The target is large ribosomal subunit protein bL21.

Target sequence: MYAIIKTGGKQIKVEEGQTVYIEKLAAEAGETVTFEDVLFVGGDNVKVGNPTVEGATVTAKVEKQGRAKKITVFRYKPKKNVHKKQGHRQPYTKVTIEKINA

Starting nanobody, numbered sequentially along the chain: QVQLVESGGGLVQAGDSLTLSCAASGRTDSIIDMGWFRQHPGKEREFVASIDVEKDKTYYADSVKGRFTISRDDVKNMVYLQMNSLKPEDTAVYYCAAFSLSRDGDGYEFSPYWGQGTQVTVSS

This is the structural model for those sequences.
């Protein structure tokens, strides 16, 4: 059984027991978080969201908060007002998927 | 971006067999799951069978286990539903479905696609 969830404006495929990195959540390590934006549940009883699957949730344990490696952001089309090039480390939350409740 | 066309429906007697076919075209490389759903008159669409494309694993609703078999031909982008031992309660419009998860920048975009449906009628 797997689910497609939306969190932090991004969609990801998750399975129970899987560890994933997602957009930063305001949660502490050891907390359980609940994702309510479930778009699809695959497996033994497929459920298709319109746009979300009513009553479906995914619970996960927060493993840690962190930041991705530093990256340099470039604009591929170089039209500039005042150009600022900064090092950026994307904040993330590492979670382990505990349960898909469908 | 994904088009699905079903065929193979019709009128049969209880105990007969039918094979439904679904041709997928368009952007089929992002499909993660394909399957069949059915809609009885006045009811909501219900799950019948599916294939997890990544794991090549099949799933069935309890009401069709042992009677229906889903299969896929990757080269032809075809999905089939072999329906054996048909019962009057199998009468429904059968829809092919494909579910895609495609890259969109640094994330993914989930999209469901549906065929137009094919009628299966099982007389007693």
């Amino acid at each position: 059984m797997y689910a497609i969830i939306k969190t932090g404006g991004k969609q990801i495929k998750v399975e129970e027991g899987q560890t994933v990195y997602i957009e930063k959540l305001a949660a502490e390590a050891g907390e359980t978080v609940t994702f309510e934006d479930v778009l699809f549940v695959g497996g033994d009883n497929v459920k298709v969201g319109n746009p979300t699957v009513e009553g479906a949730t995914v619970t996960a344990k927060v493993e840690k908060q962190g930041r991705a490696k530093k990256i340099t952001v470039f604009r591929y089309k170089p039209k500039k007002n005042v150009h600022k090039k900064q090092g950026h480390r994307q904040p993330y939350t590492k979670v382990t998927i505990e349960k898909i409740n469908a | 971006q994904v088009q699905l066309v079903e065929s193979g429906g019709g009128l049969v007697q209880a105990g007969d067999s039918l094979t439904l076919s679904c041709a997928a075209s368009g952007r089929t490389d992002s499909i993660i799951d394909m399957g069949w759903f059915r809609q009885h008159p006045g009811k909501e669409r219900e799950f019948v069978a599916s294939i997890d494309v990544e794991k090549d694993k099949t799933y069935y609703a309890d009401s069709v286990k042992g009677r229906f078999t889903i299969s896929r031909d990757d080269v032809k982008n075809m999905v089939y539903l072999q329906m054996n031992s048909l019962k009057p309660e199998d009468t429904a419009v059968y829809y092919c479905a494909a579910f895609s998860l495609s890259r969109d920048g640094d994330g993914y975009e989930f999209s469901p696609y549906w065929g137009q449906g094919t009628q299966v009628t099982v007389s007693s």

None of these binders has been made or assayed, so every structure and every effect on binding is a prediction.

## Mutant 1: L101D

In the binder's CDR3, L101 rests against the target's I4. Replacing it with aspartate is predicted to weaken binding, so the starting design remains the reference, the best design so far on which each new mutant is built.

The mutant cannot be placed reliably on the target. A likely reason for the loss is that a carboxylate, which prefers water, makes a poor neighbour for a nonpolar isoleucine.

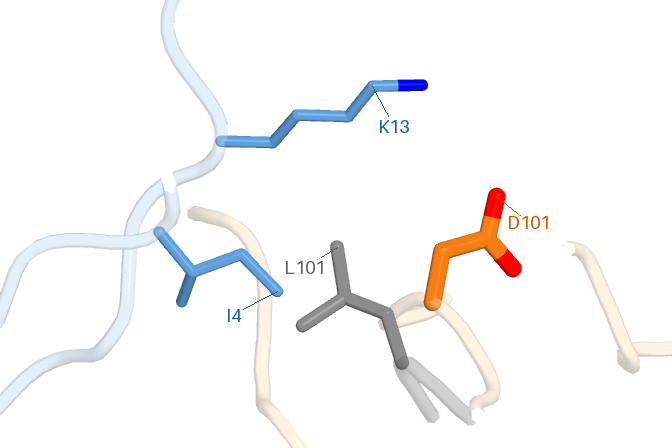
L101D beside target I4 and K13, with the old side chain in gray, the new one in orange and target residues in blue. Here and below, any dashes link polar atoms that lie close in one sampled model; the text goes by what most predictions agree on, which may be fewer bonds.

## Mutant 2: D33E

D33 in CDR1 forms a hydrogen bond with target Y2, and glutamate keeps its charge while adding one methylene group. The substitution is predicted to strengthen binding greatly, and this mutant becomes the reference.

E33 retains the bond to Y2, lies against target G42 and hydrogen-bonds to the backbone of target G43. The extra length probably lets the same chemical group reach a loop that aspartate falls short of.

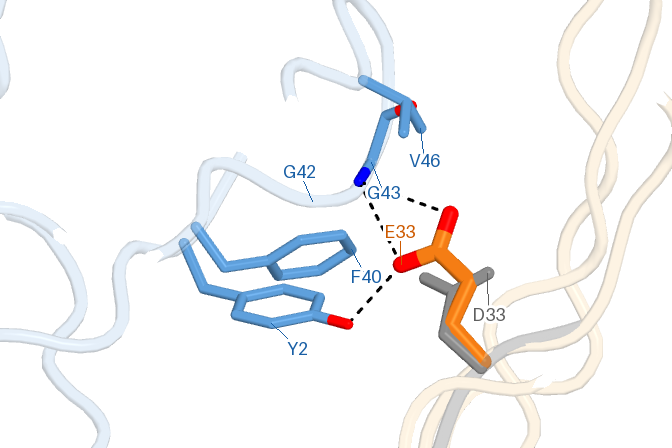
D33E with target Y2, F40, G42, G43 and V46.

## Mutant 3: D52Y and Y59R

Both substitutions fall in CDR2, where D52 grazes target Y2 and Y59 lies against target G43 and D44. Together they are predicted to weaken binding, and neither is kept.

Y52 contacts target Y2, K13 and G43, with a hydrogen bond to K13, while R59 touches target D44 and hydrogen-bonds to its backbone. Binder K57 gains a salt bridge to D44, but binder K55 loses its bridge to target E15. The new contacts may not make up for that bridge and the ring of Y59, though the two substitutions cannot be judged separately.

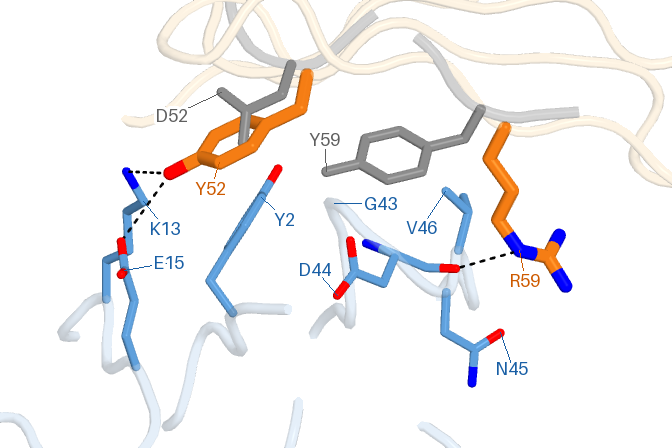
D52Y and Y59R with target residues including Y2, K13, E15, G43 and D44.

## Mutant 4: I32R and Y59H

I32 in CDR1 sits against target Y2, and Y59 covers target G43 and D44. Changing them to arginine and histidine is predicted to weaken binding sharply, so the reference stands.

No dependable bound arrangement emerges. A long, charged arginine may fit poorly beside Y2, or the smaller histidine ring may cover the loop less well, and both could contribute.

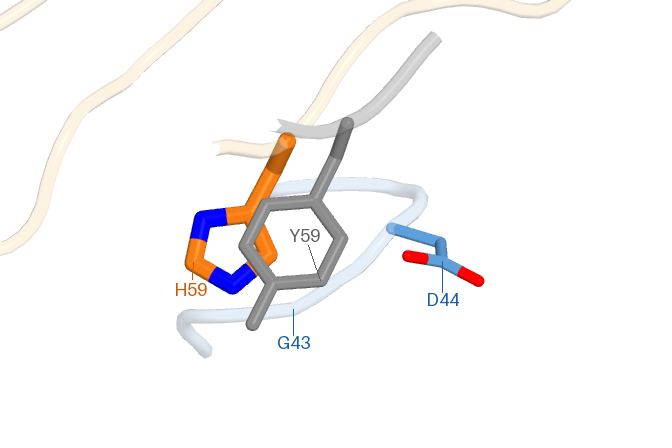
Y59H beside target G43 and D44.

## Mutant 5: M34V

M34 in CDR1 has no consistent contact with the target. Valine here is predicted to strengthen binding, and it joins D33E in the reference.

V34 makes no lasting contact either. The only new feature is that binder E54 lies near target E15, a pairing of like charges, so the contacts do not explain the gain. A shorter, branched side chain might help position neighbouring E33, but that is conjecture.

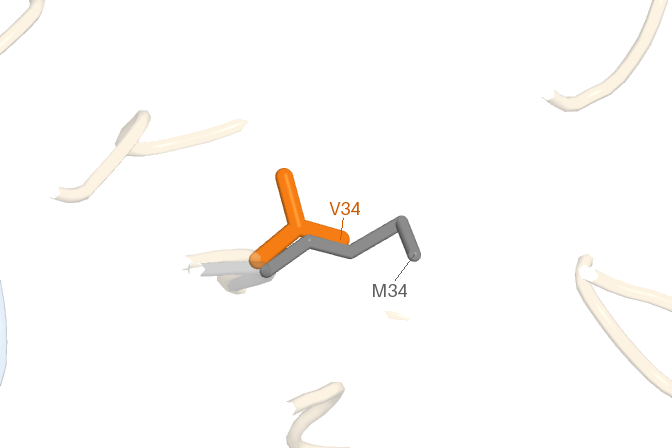
M34V, with no target residue close enough to be drawn.

## Mutant 6: Y108R

Y108 in CDR3 only brushes target Q11. With arginine in its place, predicted binding is about the same, and the substitution is not carried forward.

R108 brushes Q11 just as lightly, which suggests that this marginal contact does not require an aromatic ring.

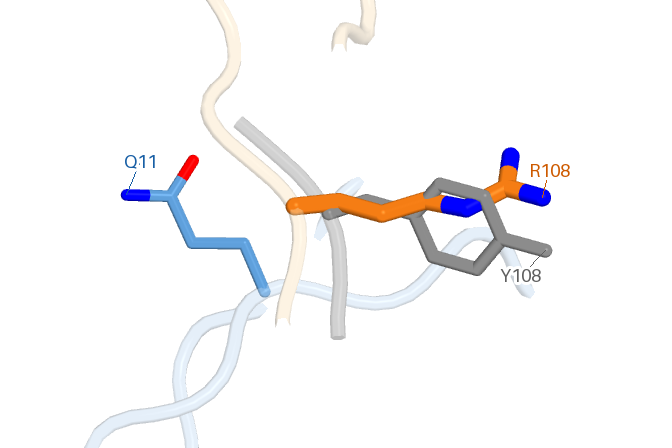
Y108R beside target Q11.

## Mutant 7: S50A and F110Y

S50 in CDR2 lightly touches target G43 and V46. F110 in CDR3 nestles against target I4 and F40, and its backbone hydrogen-bonds to target Q11. Removing a hydroxyl from the first and adding one to the second is predicted to weaken binding greatly. Both substitutions are dropped.

Y110 keeps the phenylalanine's contacts and adds target L39, while A50 retains only a light touch on V46. The tyrosine hydroxyl may be costly to bury among nonpolar residues, or the serine hydroxyl may be missed near G43. This pair cannot distinguish the two.

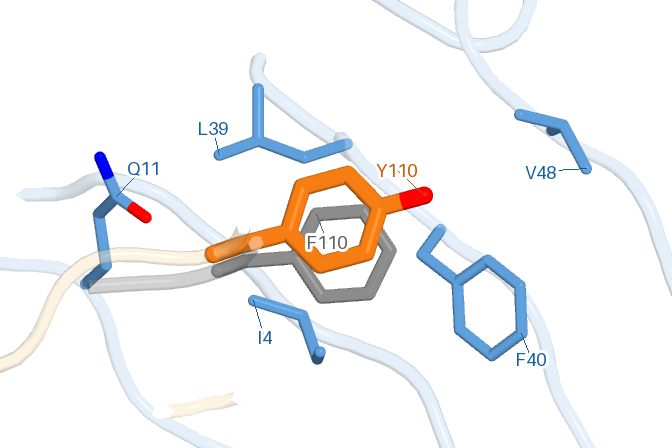
F110Y with target I4, Q11, L39, F40 and V48.

## Mutant 8: R103Y

R103 is a CDR3 residue with no regular partner on the target. Tyrosine is predicted to leave binding essentially unchanged, so the reference keeps arginine.

Y103 finds no partner either, and the salt bridge between binder D106 and target K10 disappears. That bridge may contribute little, as is common for charge pairs exposed to water.

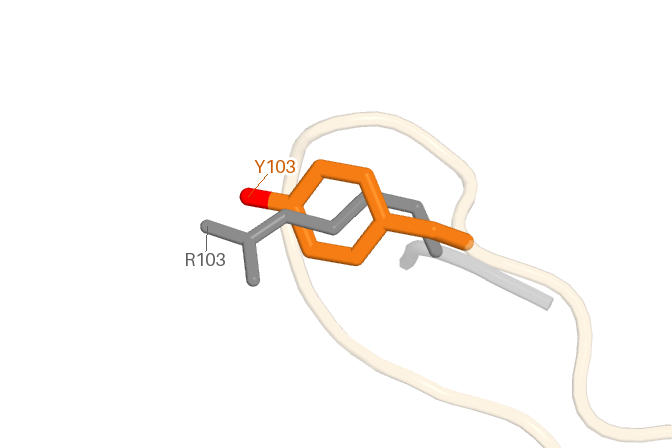
R103Y, with no target residue near enough to show.

## Mutant 9: F110G

This substitution removes the ring that F110 sets against target I4 and F40. Binding is predicted to weaken severely, and F110 stays.

The mutant has no trustworthy modelled position on the target. Glycine gives up the nonpolar contact and adds flexibility, which could also unsettle the backbone hydrogen bond to target Q11.

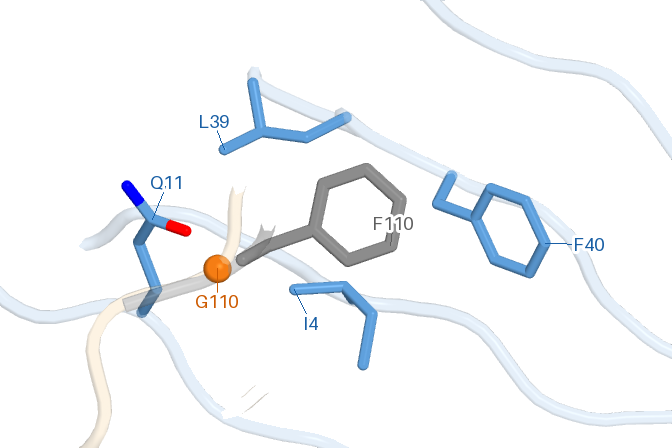
F110G with target I4, Q11, L39 and F40.

## Mutant 10: L101F and D104Y

In the reference's CDR3, L101 contacts target I4 and K13, while D104 has no persistent contact. The two aromatic replacements are together predicted to strengthen binding, and both enter the reference alongside D33E and M34V.

F101 spreads across target I4, Q11, I12 and K13, whereas Y104 remains unengaged. The broader coverage of these strand residues is the likelier source of the gain, although an indirect effect of D104Y cannot be excluded.

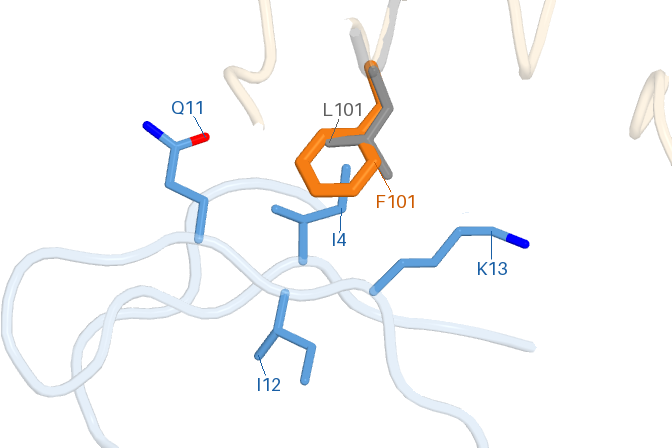
L101F with target I4, Q11, I12 and K13.

## Mutant 11: F110D

Here aspartate replaces F110, which still lies against target I4 and F40 and bonds through its backbone to target Q11. The change is predicted to weaken binding by a wide margin and is discarded.

No reliable complex is obtained. As with glycine, losing the ring is the probable cause, now compounded by a charge facing a nonpolar patch.

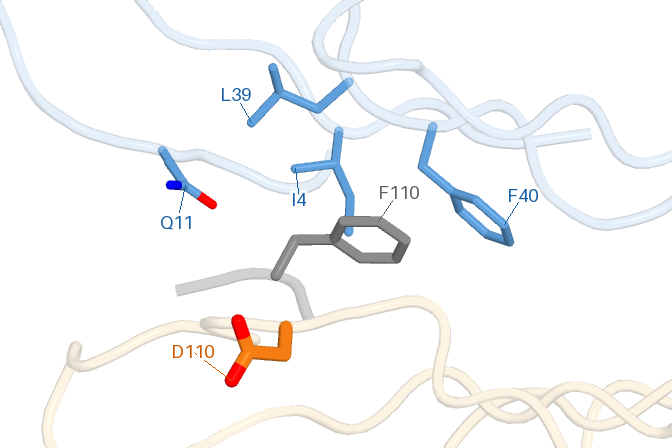
F110D laid onto the earlier design's pose, with target I4, Q11, L39 and F40.

## Mutant 12: I32V

Valine trims one carbon from I32, the CDR1 residue resting on target Y2. Predicted binding hardly moves, and isoleucine is retained.

V32 only skims Y2, so a snug fit at this spot seems dispensable, at least while the side chain stays compact and nonpolar.

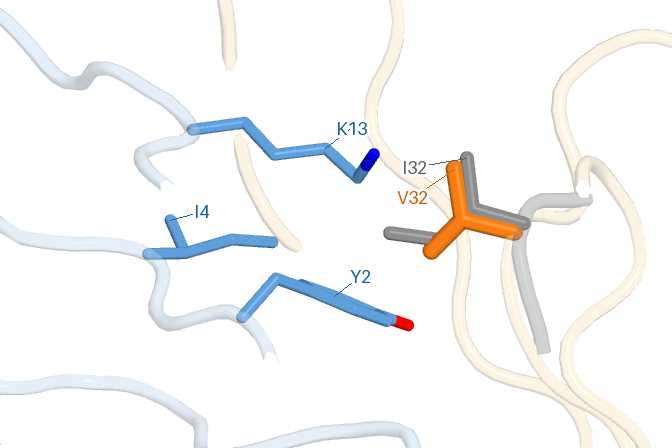
I32V with target Y2, I4 and K13.

## Mutant 13: Y108V

Y108, with its glancing contact to target Q11, now becomes valine. This is predicted to weaken binding, leaving the reference as it is.

V108 still grazes Q11, but binder E33 loses a contact with target V46. Since arginine is tolerated here, the short, β-branched valine may alter the shape of CDR3 and shift how the binder sits.

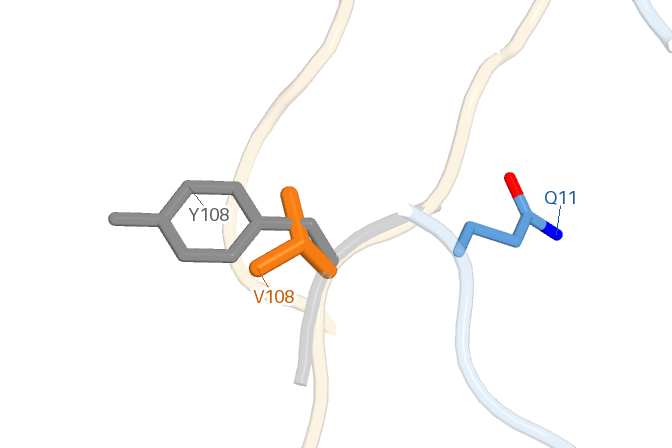
Y108V beside target Q11.

## Mutant 14: S102P

S102 in CDR3 makes no sustained contact with the target. Proline is predicted to have little effect on binding and is not adopted.

P102 also stays out of contact, while binder F99 picks up target V46. The loop apparently accepts a more constrained backbone here without benefiting from it.

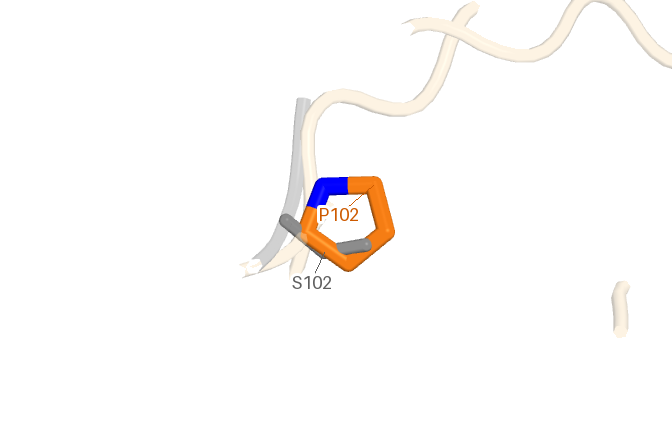
S102P, with no target residue within drawing range.

## Mutant 15: E54L and F101S

E54 in CDR2 forms a salt bridge with target K13 and lies near the like-charged target E15. F101 covers target I4, Q11, I12 and K13. Leucine and serine at these positions are predicted to weaken binding drastically, so neither is kept.

The bound arrangement is too uncertain to give contacts. Leucine cannot form the salt bridge, and serine is too small and polar to stand in for the ring. The result agrees with L101D in suggesting that position 101 needs nonpolar bulk, but E54L may share the responsibility.

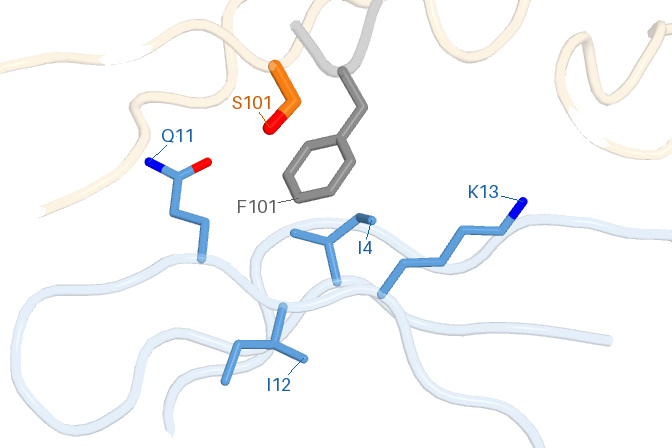
F101S with target I4, Q11, I12 and K13.

## Mutant 16: Y108F

Phenylalanine removes only the hydroxyl of Y108, at the fringe of target Q11. Binding is predicted to stay about level, and the reference keeps tyrosine.

F108 maintains the faint contact with Q11, while binder F47 loses its contact with target N45 at no evident cost. Tyrosine, phenylalanine and arginine all serve at position 108, so size or the absence of β-branching probably matters more than a particular chemical group.

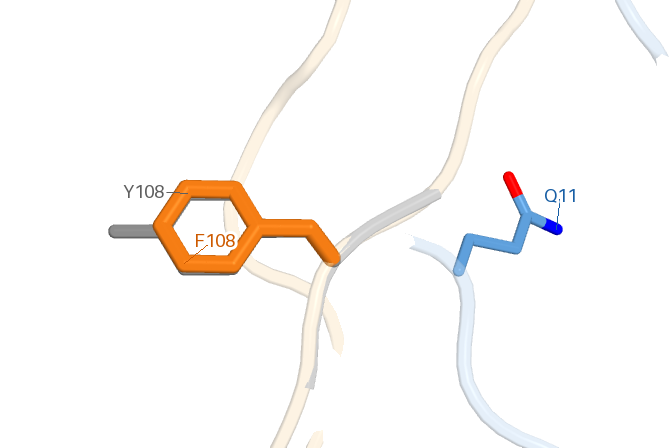
Y108F beside target Q11.

## The final design

The best design is mutant 10, which carries D33E, M34V, L101F and D104Y. Together these substitutions are predicted to strengthen binding greatly over the starting nanobody, and the interface is modelled with confidence.

Final sequence: QVQLVESGGGLVQAGDSLTLSCAASGRTDSIIEVGWFRQHPGKEREFVASIDVEKDKTYYADSVKGRFTISRDDVKNMVYLQMNSLKPEDTAVYYCAAFSFSRYGDGYEFSPYWGQGTQVTVSS

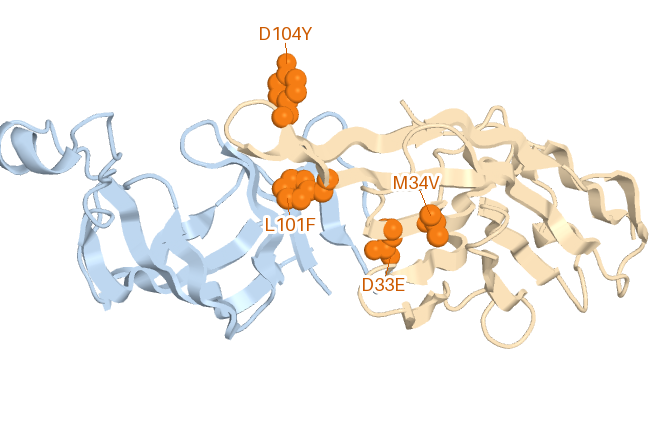
The whole final complex, with the target in pale blue, the binder in pale orange and the side chains that differ from the start as orange spheres.

## What this target wants from a binder

The predictions favor large nonpolar side chains in CDR3 against the target's strands. F110 covers target I4 and F40, F101 spans target I4 and Q11 through K13, and F99 meets target F40 and V48. Framework residues F37, F47 and W114 extend this surface over the target loop containing V46 and V48, although neither they nor F99 are varied here.

Among polar contacts, the clearest preference is for glutamate over aspartate at binder position 33, where it reaches both target Y2 and the backbone of G43. In the final model, binder S50 also bonds to that backbone, with binder Y59 lying against the same loop. Binder E54, K55 and D106 pair with target K13, E15 and K10 respectively, though the last pair appears expendable. Valine is favored over methionine at binder position 34, and either isoleucine or valine suits position 32.

The predictions argue against glycine or aspartate at binder position 110, aspartate at 101 and valine at 108. They also disfavor D52Y with Y59R, I32R with Y59H, S50A with F110Y, and E54L with F101S, each judged only as a pair. Overall, they favor aromatic rings around target I4 and F40, together with polar side chains that reach the backbone of the target's G43 loop.